# Designing an antibody Fv against a Clostridium perfringens sortase-domain protein

The target is a sortase domain-containing protein from Clostridium perfringens.

Target sequence: MEKEKKSTFEIFSVYQENAKDLESEIKTKFSNKEDYEKYLKEQEAKSLFKRDGIDLNSNDRILTLITCGYDFVNARIVVVAKEID

Starting Fv: VH: QVQLQQWGAGLLKPSETLSLTCAVYGVSSSTYILYWIRQPPGKGLEWIGEINHYGSTNYNPSLKSRVTISVDTSKNQFSLKLSSVTAADTAVYYCARLDFILDESGFHVPNIWGQGTMVTVSS VL: DIQMTQSPSSLSASVGDRVTITCRASQSINGFLNWYQQKPGKAPKLLIYATAFLQSGVPSRFSGSGSGTDFTLTISSLQPEDFATYYCQQHNRDSSTFGQGTKLEIK

The predicted pose of the binder on its target:
Amino acid sequence: MEKEKKSTFEIFSVYQENAKDLESEIKTKFSNKEDYEKYLKEQEAKSLFKRDGIDLNSNDRILTLITCGYDFVNARIVVVAKEID
Amino acid sequence: QVQLQQWGAGLLKPSETLSLTCAVYGVSSSTYILYWIRQPPGKGLEWIGEINHYGSTNYNPSLKSRVTISVDTSKNQFSLKLSSVTAADTAVYYCARLDFILDESGFHVPNIWGQGTMVTVSS
Amino acid sequence: DIQMTQSPSSLSASVGDRVTITCRASQSINGFLNWYQQKPGKAPKLLIYATAFLQSGVPSRFSGSGSGTDFTLTISSLQPEDFATYYCQQHNRDSSTFGQGTKLEIK
């Protein structure tokens, strides 16, 4: 039996964004660790739910989930979580 | 399933402190926000405040001087204290989980409420 | 503080009717706008979150729309189980505010 890997994630940001703005809001390339840490803090600051207390740094791996739009709706829900373990 | 169970005294005299507890059962995720919401008889819902699993709080500004929300993470128990009560504080009080969660089942938008506690403040 | 004002405060309708309930914010919201259904003696039930997203298990006859300060909940064809009180809620990082409610009654 192949070993099953389990990854645990902690949500640190949930926000709503217009679909046309998602490309500029969601980054996949970073010039250095400081650029990445700035991005993580900006994503947390966008959260509509208070998640203070979480420690975000350049070593964190993150998962970004974006909901599909409903008919006639251009808004998306963005959920950002960091891997713990 | 995640469930919320609440308890505390339901009859108070003016100037006493309301004290309610909400226990969280069946949690598969360690990260969540717990909300306290009240509803006076025949009236609408009023947000009292919230607390995250780190102990960070937000309070309704109209109640902030009288309200304290706290957590005992070892027991998964949350408390609401509202000091100096008056008849205007008579209401059904709810705890609730209304934030977003990510667990083994994927992304969920919870709508989990405690059973409610009727608190009556005598006139 | 953001105030949420619902219109109408009460409404009489028949099964099969199309019903629209509105919620107006005192200033443009930067947050989620949610809709709840509440029946007597019960806790509220989430119907719509983030303006237009249906909660799991909610019938497709419910829909939401709006932006800025003006939001609507629509029931396209009213069913007997839809007679209840409806609340909008604004939630952001700093606060949460409910509308005063709209009571939907049988005509």
């Amino acid at each position: 039996m192949e070993k099953e890997k389990k990854s645990t994630f902690e949500i640190f940001s949930v926000y709503q964004e217009n679909a046309k703005d998602l490309e500029s809001e969601i980054k996949t390339k970073f010039s250095n660790k400081e650029d990445y840490e700035k991005y993580l803090k900006e994503q947390e600051a966008k959260s509509l739910f208070k998640r203070d207390g979480i420690d975000l740094n350049s070593n964190d791996r993150i998962l970004t989930l974006i909901t599909c739009g409903y008919d006639f709706v251009n808004a998306r829900i963005v959920v950002v979580a960091k891997e713990i373990d | 399933q995640v469930q919320l169970q609440q308890w505390g005294a339901g009859l108070l005299k003016p100037s006493e402190t309301l004290s309610l507890t909400c226990a969280v059962y069946g949690v598969s995720s360690s990260t969540y926000i717990l909300y306290w919401i009240r509803q006076p008889p025949g009236k609408g819902l009023e947000w009292i405040g919230e607390i995250n699993h780190y102990g960070s709080t937000n309070y309704n500004p109209s109640l902030k001087s009288r309200v304290t929300i706290s957590v005992d993470t070892s027991k998964n128990q949350f408390s609401l204290k509202l000091s100096s009560v008056t008849a205007a504080d008579t209401a059904v009080y709810y705890c609730a989980r209304l934030d977003f969660i990510l667990d083994e089942s994927g992304f969920h938008v919870p709508n989990i409420w405690g059973q409610g506690t009727m608190v009556t403040v005598s006139s | 503080d953001i105030q949420m004002t619902q219109s109408p405060s009460s409404l009489s309708a028949s099964v099969g009717d199309r019903v629209t309930i509105t919620c107006r914010a005192s200033q443009s919201i930067n947050g989620f706008l949610n809709w709840y259904q509440q029946k007597p003696g019960k806790a509220p039930k989430l119907l719509i979150y983030a303006t237009a997203f249906l909660q799991s298990g909610v019938p497709s006859r419910f829909s939401g729309s709006g932006s800025g300060t003006d939001f609507t909940l629509t029931i396209s064809s009213l069913q007997p189980e839809d007679f209840a009180t409806y609340y909008c809620q604004q939630h952001n990082r700093d606060s949460s505010t409910f509308g005063q409610g709209t009571k939907l009654e049988i005509k």

The site combines a largely hydrophobic strand surface (Ile11, Val14, Leu65, Ile77, Val79) with a helix end and loop running from Glu44 to Asp52. Binder residues are labelled HC (heavy chain) or LC (light chain), and unlabelled residues are the target's. Numbering is sequential along each chain, with no antibody scheme applied. All structures and binding outcomes here are computed, not measured.

Initially, HC Phe100, HC Leu102 and HC Phe107 cover the strands, while CDR-H2 and LC Arg93 hydrogen-bond to the loop. Each design is built on and compared with the reference, the best design so far.

## HC L102I/LC R93Y

Under this pair of mutations, interaction with the target is predicted to be disfavoured. HC Ile102 still touches Ile11 and Leu65 and adds Val79. LC Tyr93 trades arginine's Glu44 salt bridge and backbone hydrogen bonds for contacts with Phe49, Lys50 and Asp52. That trade may be costly, but neither mutation is isolated.

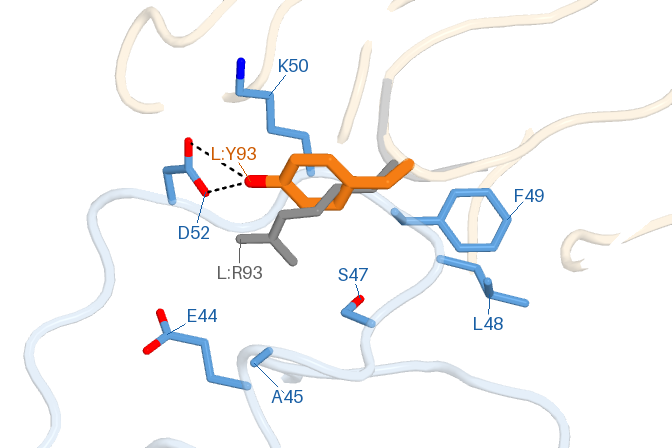
LC R93Y, with the old side chain gray, the new one orange, and target residues including Glu44 and Asp52 blue. Each close-up shows one of several predicted models, with close polar atoms joined by dashes; the discussion ignores those that don't recur across predictions.

## HC S56Q/LC R93F

Benchmarked against the reference, this design ranks far lower for predicted binding. No reliable pose emerges. Both original side chains make polar contacts, HC Ser56 with Asp52 and LC Arg93 with Glu44, so either loss could matter.

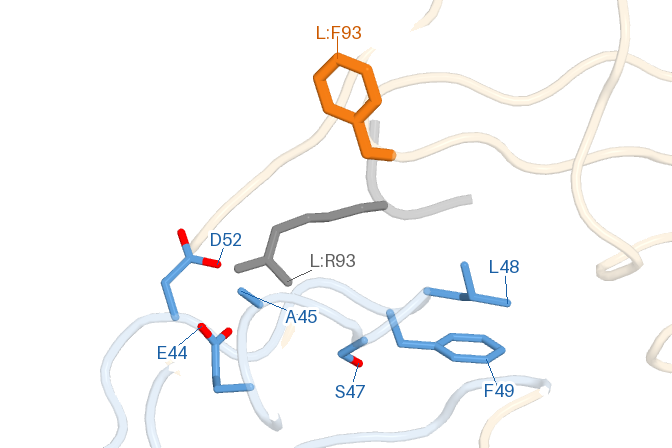
LC R93F laid onto the earlier pose, near Glu44, Leu48 and Asp52.

## HC V109I/LC N92T

With these mutations, binding is expected to increase. Before and after, HC position 109 has no stable target contact and LC position 92 only grazes Leu48. Elsewhere, HC Asn52 gains a hydrogen bond to Asp52, HC Phe107 reaches Leu65 and LC Phe53 reaches Thr67, while LC Ala52 leaves Val73. The benefit therefore seems indirect. Both mutations enter the reference.

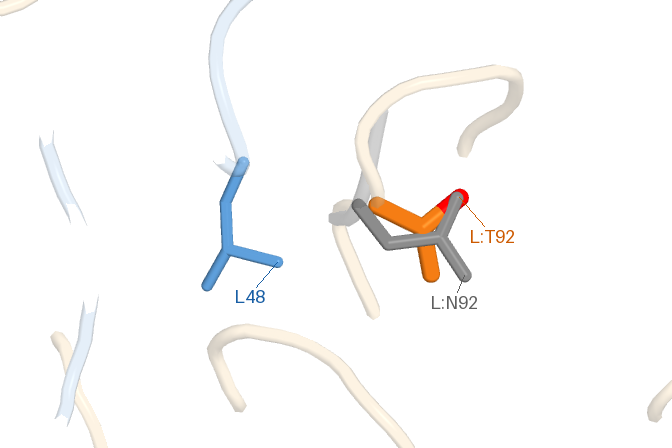
LC N92T beside Leu48.

## HC N52Y/HC I101V

The predicted interaction is strongly disfavoured here, and the pose is uncertain. In the reference, HC Asn52 hydrogen-bonds to Asp52 and the loop backbone, whereas HC Ile101 merely brushes Ile11. A bulky tyrosine may disrupt those bonds, though the valine could contribute.

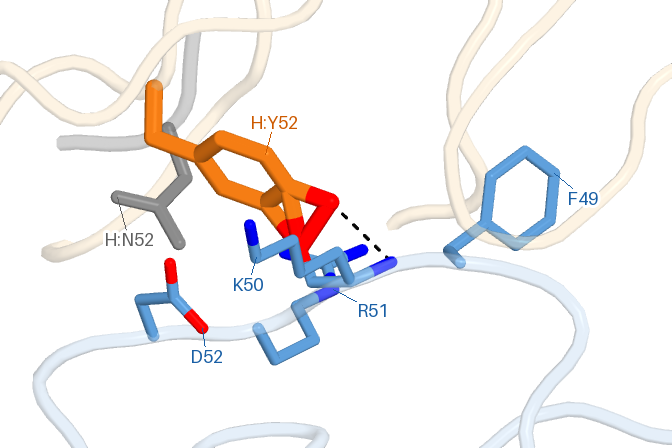
HC N52Y with target residues Phe49 through Asp52.

## HC S56K

Against the reference, this design ranks far lower for modelled binding. It replaces the serine that hydrogen-bonds to Asp52 and yields no dependable pose. Lysine might seem a natural partner for aspartate, but, like the earlier glutamine, it may be too long here.

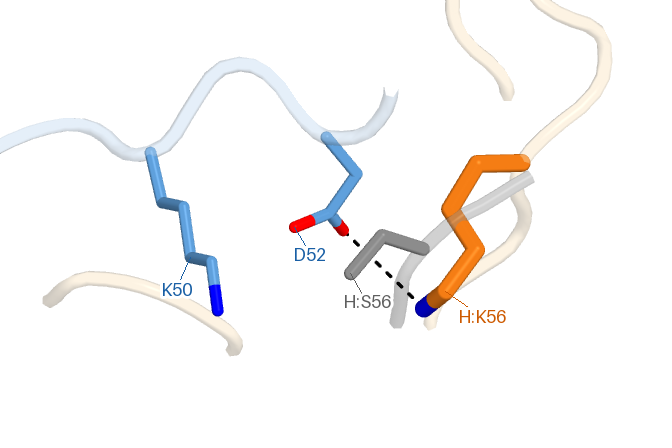
HC S56K near Lys50 and Asp52.

## LC G31F

Once this mutation is made, binding is expected to fall sharply. Glycine hardly reaches Gln16 and Leu48, while phenylalanine rests against both, plus Val14, Tyr70 and Ile77. However, the binder shifts: HC Ile33 leaves Phe49, and HC Asn52 loses hydrogen bonds to Lys50 and Asp52. Local packing apparently comes at the expense of the loop contacts.

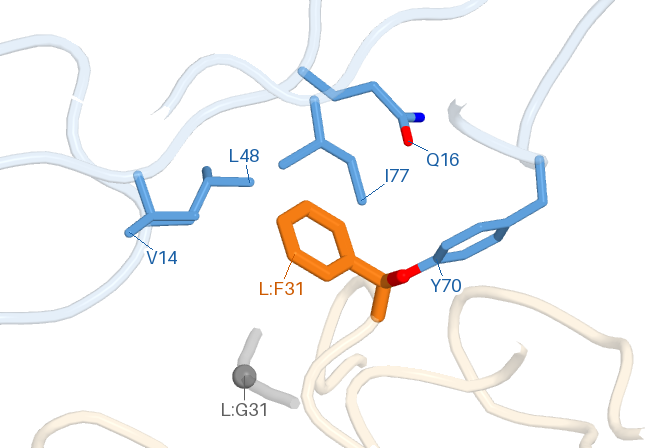
LC G31F near Gln16, Leu48 and Tyr70, with the old binder laid onto the new pose.

## HC G55L

Under this mutation, interaction is predicted to be favoured, and the design becomes the reference. Neither glycine nor leucine holds a target contact, but the pose moves. HC Thr31, HC His53 and HC Tyr54 gather on Phe49, while HC Ile33 releases Arg51 and HC Asn52 releases Asp52. Replacing a flexible glycine may reshape CDR-H2 to enclose Phe49 better.

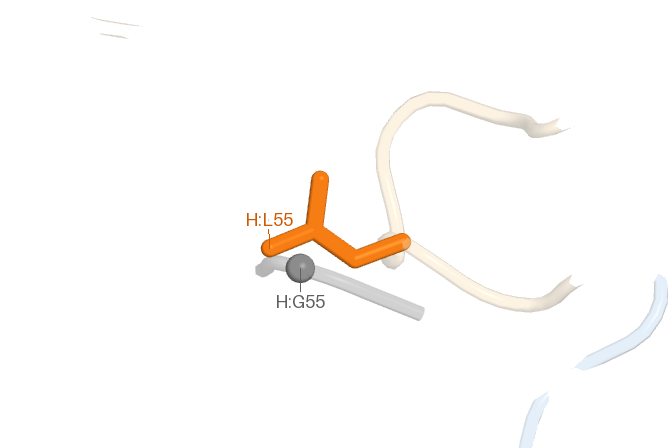
HC G55L, with no target residue close enough to draw.

## HC S105D

This design ranks about level with the reference for predicted binding and is not kept. Neither serine nor aspartate engages the target consistently, which probably explains why the added charge is tolerated.

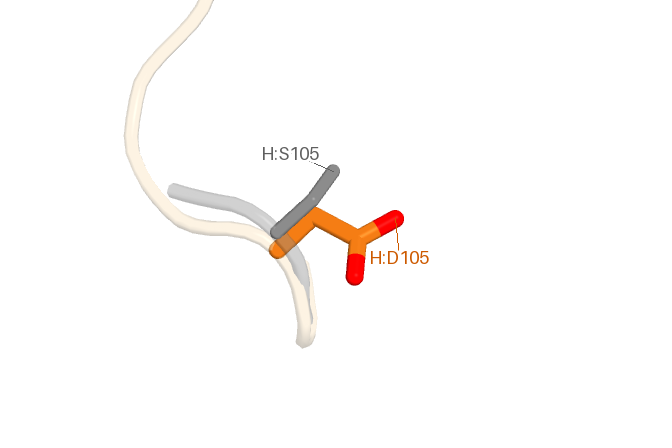
HC S105D, with no target residue within drawing range.

## LC R93K

With lysine here, binding is expected to decrease. Arginine forms a salt bridge with Glu44 and hydrogen-bonds to the backbone of Glu44, Ala45, Ser47 and Phe49. Of these bonds, lysine keeps only the one to Ala45. Positive charge alone seems insufficient, since arginine's broad guanidinium group can reach several acceptors at once.

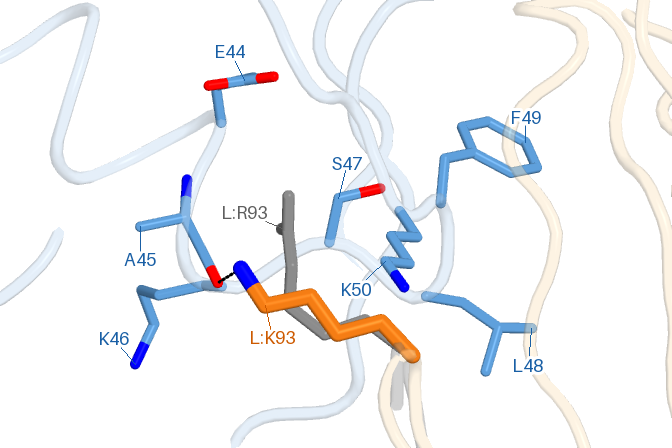
LC R93K beside the target segment Glu44 to Lys50.

## HC Y54N/LC T51I

The computed interaction is disfavoured under this pair. HC Asn54 retains Arg51 and bonds to the Lys50 backbone, but lacks tyrosine's packing against Phe49. LC Ile51 replaces a hydrogen bond to Gln16 with packing against Gln16 and Ala75. Either exchange could explain the decline.

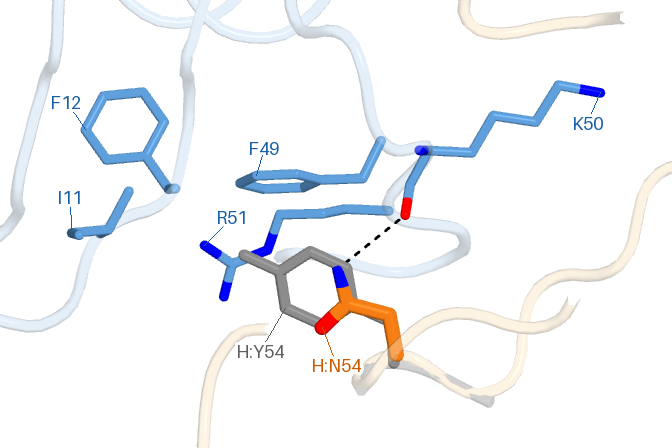
HC Y54N near Phe49, Lys50 and Arg51.

## LC F53Y/LC R93N

Benchmarked against the reference, this design ranks lower for predicted binding. LC Tyr53 adds hydrogen bonds to Thr67 and the Ala75 backbone. The short, neutral LC Asn93 keeps backbone bonds to Ala45 and Ser47 but loses the Glu44 salt bridge. Heavy-chain contacts with Lys50 also thin out.

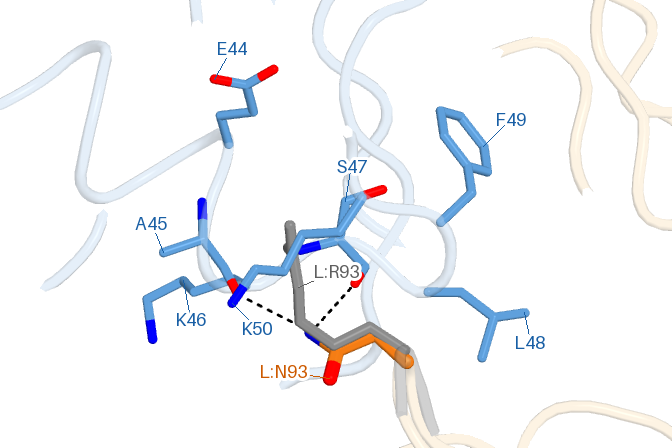
LC R93N near Glu44, Ala45 and Ser47.

## LC R93P

Once proline is introduced, binding is expected to decrease. Of arginine's contacts, only packing against Leu48 survives. Proline has no hydrogen-bond donor in its side chain or backbone, so it is probably a poor partner for the carbonyls at this helix end.

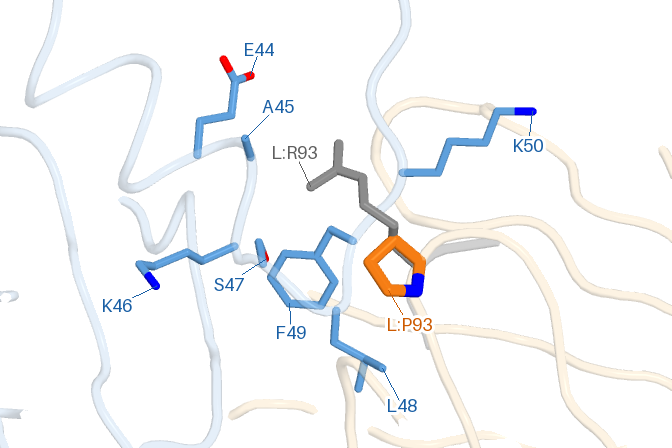
LC R93P near Glu44, Ser47 and Leu48.

## HC I33S/LC F32K

Under these mutations, interaction is predicted to be strongly disfavoured, with no trustworthy pose. In the reference, HC Ile33 lies against Leu48 and Phe49, and LC Phe32 against Tyr15, Gln16 and Leu48. Making both polar plausibly strips hydrophobic cover from Leu48.

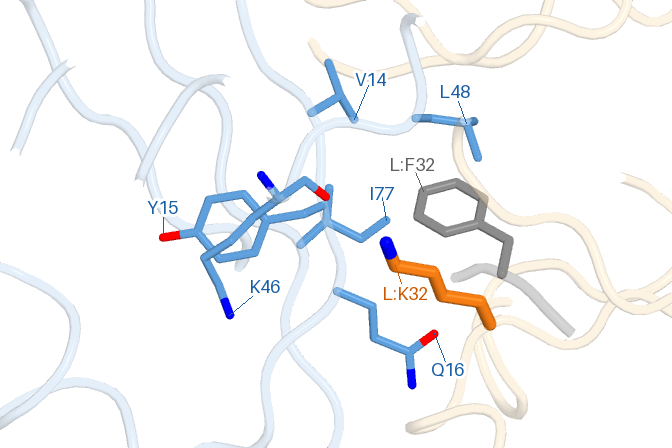
LC F32K laid onto the earlier pose, near Tyr15, Gln16 and Leu48.

## LC A52V

This design ranks below the reference for modelled binding. Valine touches Val73 just as alanine does, while Ile77 loses LC Tyr49 and gains LC Phe32. These small changes do not clearly explain the result.

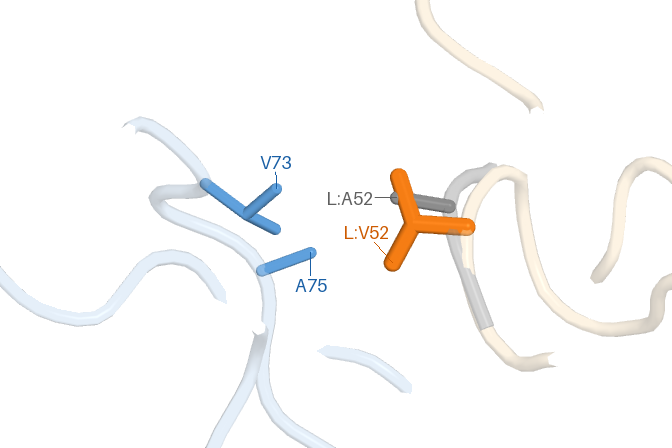
LC A52V beside Val73 and Ala75.

## LC F53Y

With this mutation alone, binding is expected to stay about level, and the reference stands. Tyrosine bonds to Thr67 and the Ala75 backbone but gives up Tyr70 and Arg76, apparently an even trade. This points to LC R93N as the likely liability in the earlier pair.

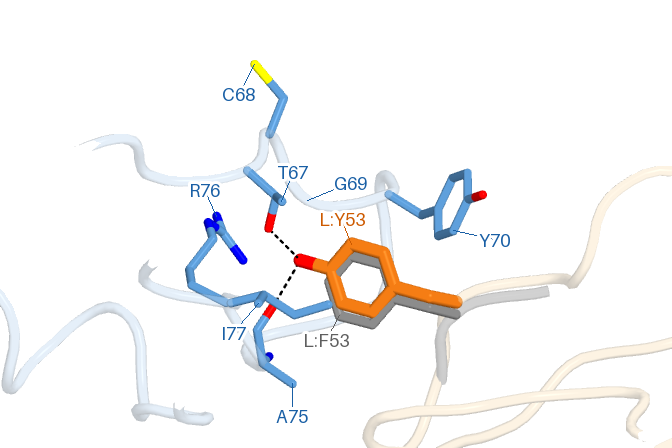
LC F53Y among Thr67, Tyr70, Ala75 and Ile77.

## HC N52Q/LC R93Y

The modelled interaction is strongly disfavoured under this pair. HC Gln52 keeps the Lys50 backbone bond and touches Phe49, but HC Tyr54 loses Phe49 and HC Ser56 loses its Lys50 bond. LC Tyr93 lies against Leu48 and Lys50 without arginine's polar network. Both chains' holds on the loop seem to suffer.

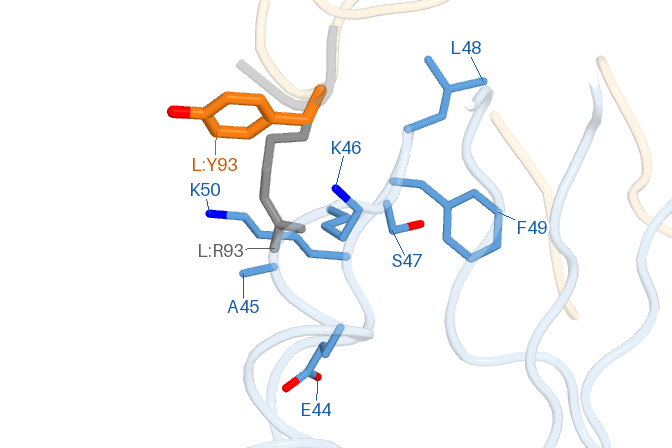
LC R93Y near Glu44, Leu48 and Lys50.

## LC F32L/LC L33N

Against the reference, this design ranks about equally for predicted binding and is not adopted. LC Leu32 keeps Gln16 but loses Tyr15 and Leu48, while LC position 33 only skims Gln16 either way. The aromatic ring appears dispensable, at least in this pairing.

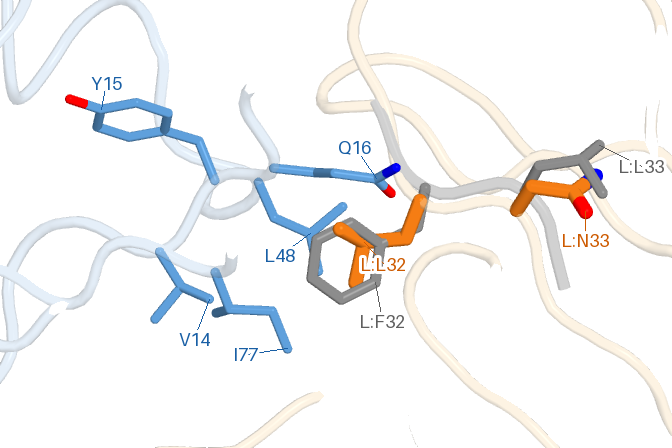
LC F32L/LC L33N near Tyr15, Gln16 and Leu48.

## What this target wants from a binder

The best design carries HC G55L/HC V109I/LC N92T. Its predicted binding is far better than that of the starting Fv, and its interface is modelled with moderate confidence.

Final Fv: VH: QVQLQQWGAGLLKPSETLSLTCAVYGVSSSTYILYWIRQPPGKGLEWIGEINHYLSTNYNPSLKSRVTISVDTSKNQFSLKLSSVTAADTAVYYCARLDFILDESGFHIPNIWGQGTMVTVSS VL: DIQMTQSPSSLSASVGDRVTITCRASQSINGFLNWYQQKPGKAPKLLIYATAFLQSGVPSRFSGSGSGTDFTLTISSLQPEDFATYYCQQHTRDSSTFGQGTKLEIK

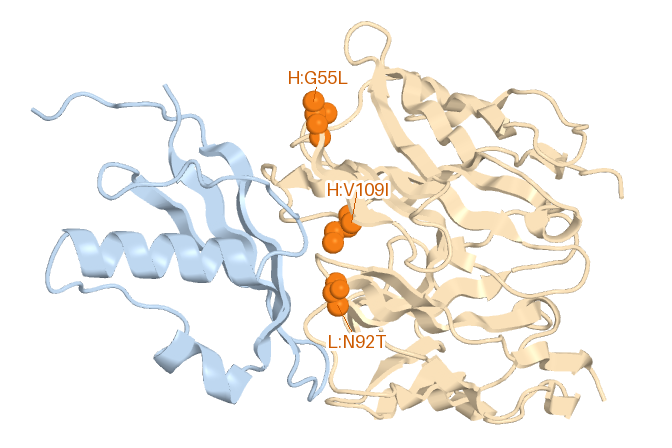
The final complex, with the target pale blue, the binder pale orange and the mutated side chains as orange spheres.

The predictions favour arginine at LC position 93, pairing with Glu44 and the neighbouring backbone. Every design that replaces it ranks lower. They also favour hydrophobic or aromatic cover for Leu48 and Phe49 from HC Ile33, HC His53, HC Tyr54 and HC Phe100, with small polar HC Asn52 and HC Ser56 bonding to the Lys50 backbone.

On the strands, the modelled interface rests on nonpolar packing by HC Leu102, HC Phe107 and LC Phe53, where tyrosine serves about equally well. The retained mutations make little or no direct contact, which suggests that they help by positioning the binder's loops.

The predictions argue against added bulk at LC positions 31 and 52 and lysine at HC position 56. On evidence from paired mutations only, they also discourage enlarging HC Asn52 or making HC Ile33 and LC Phe32 both polar.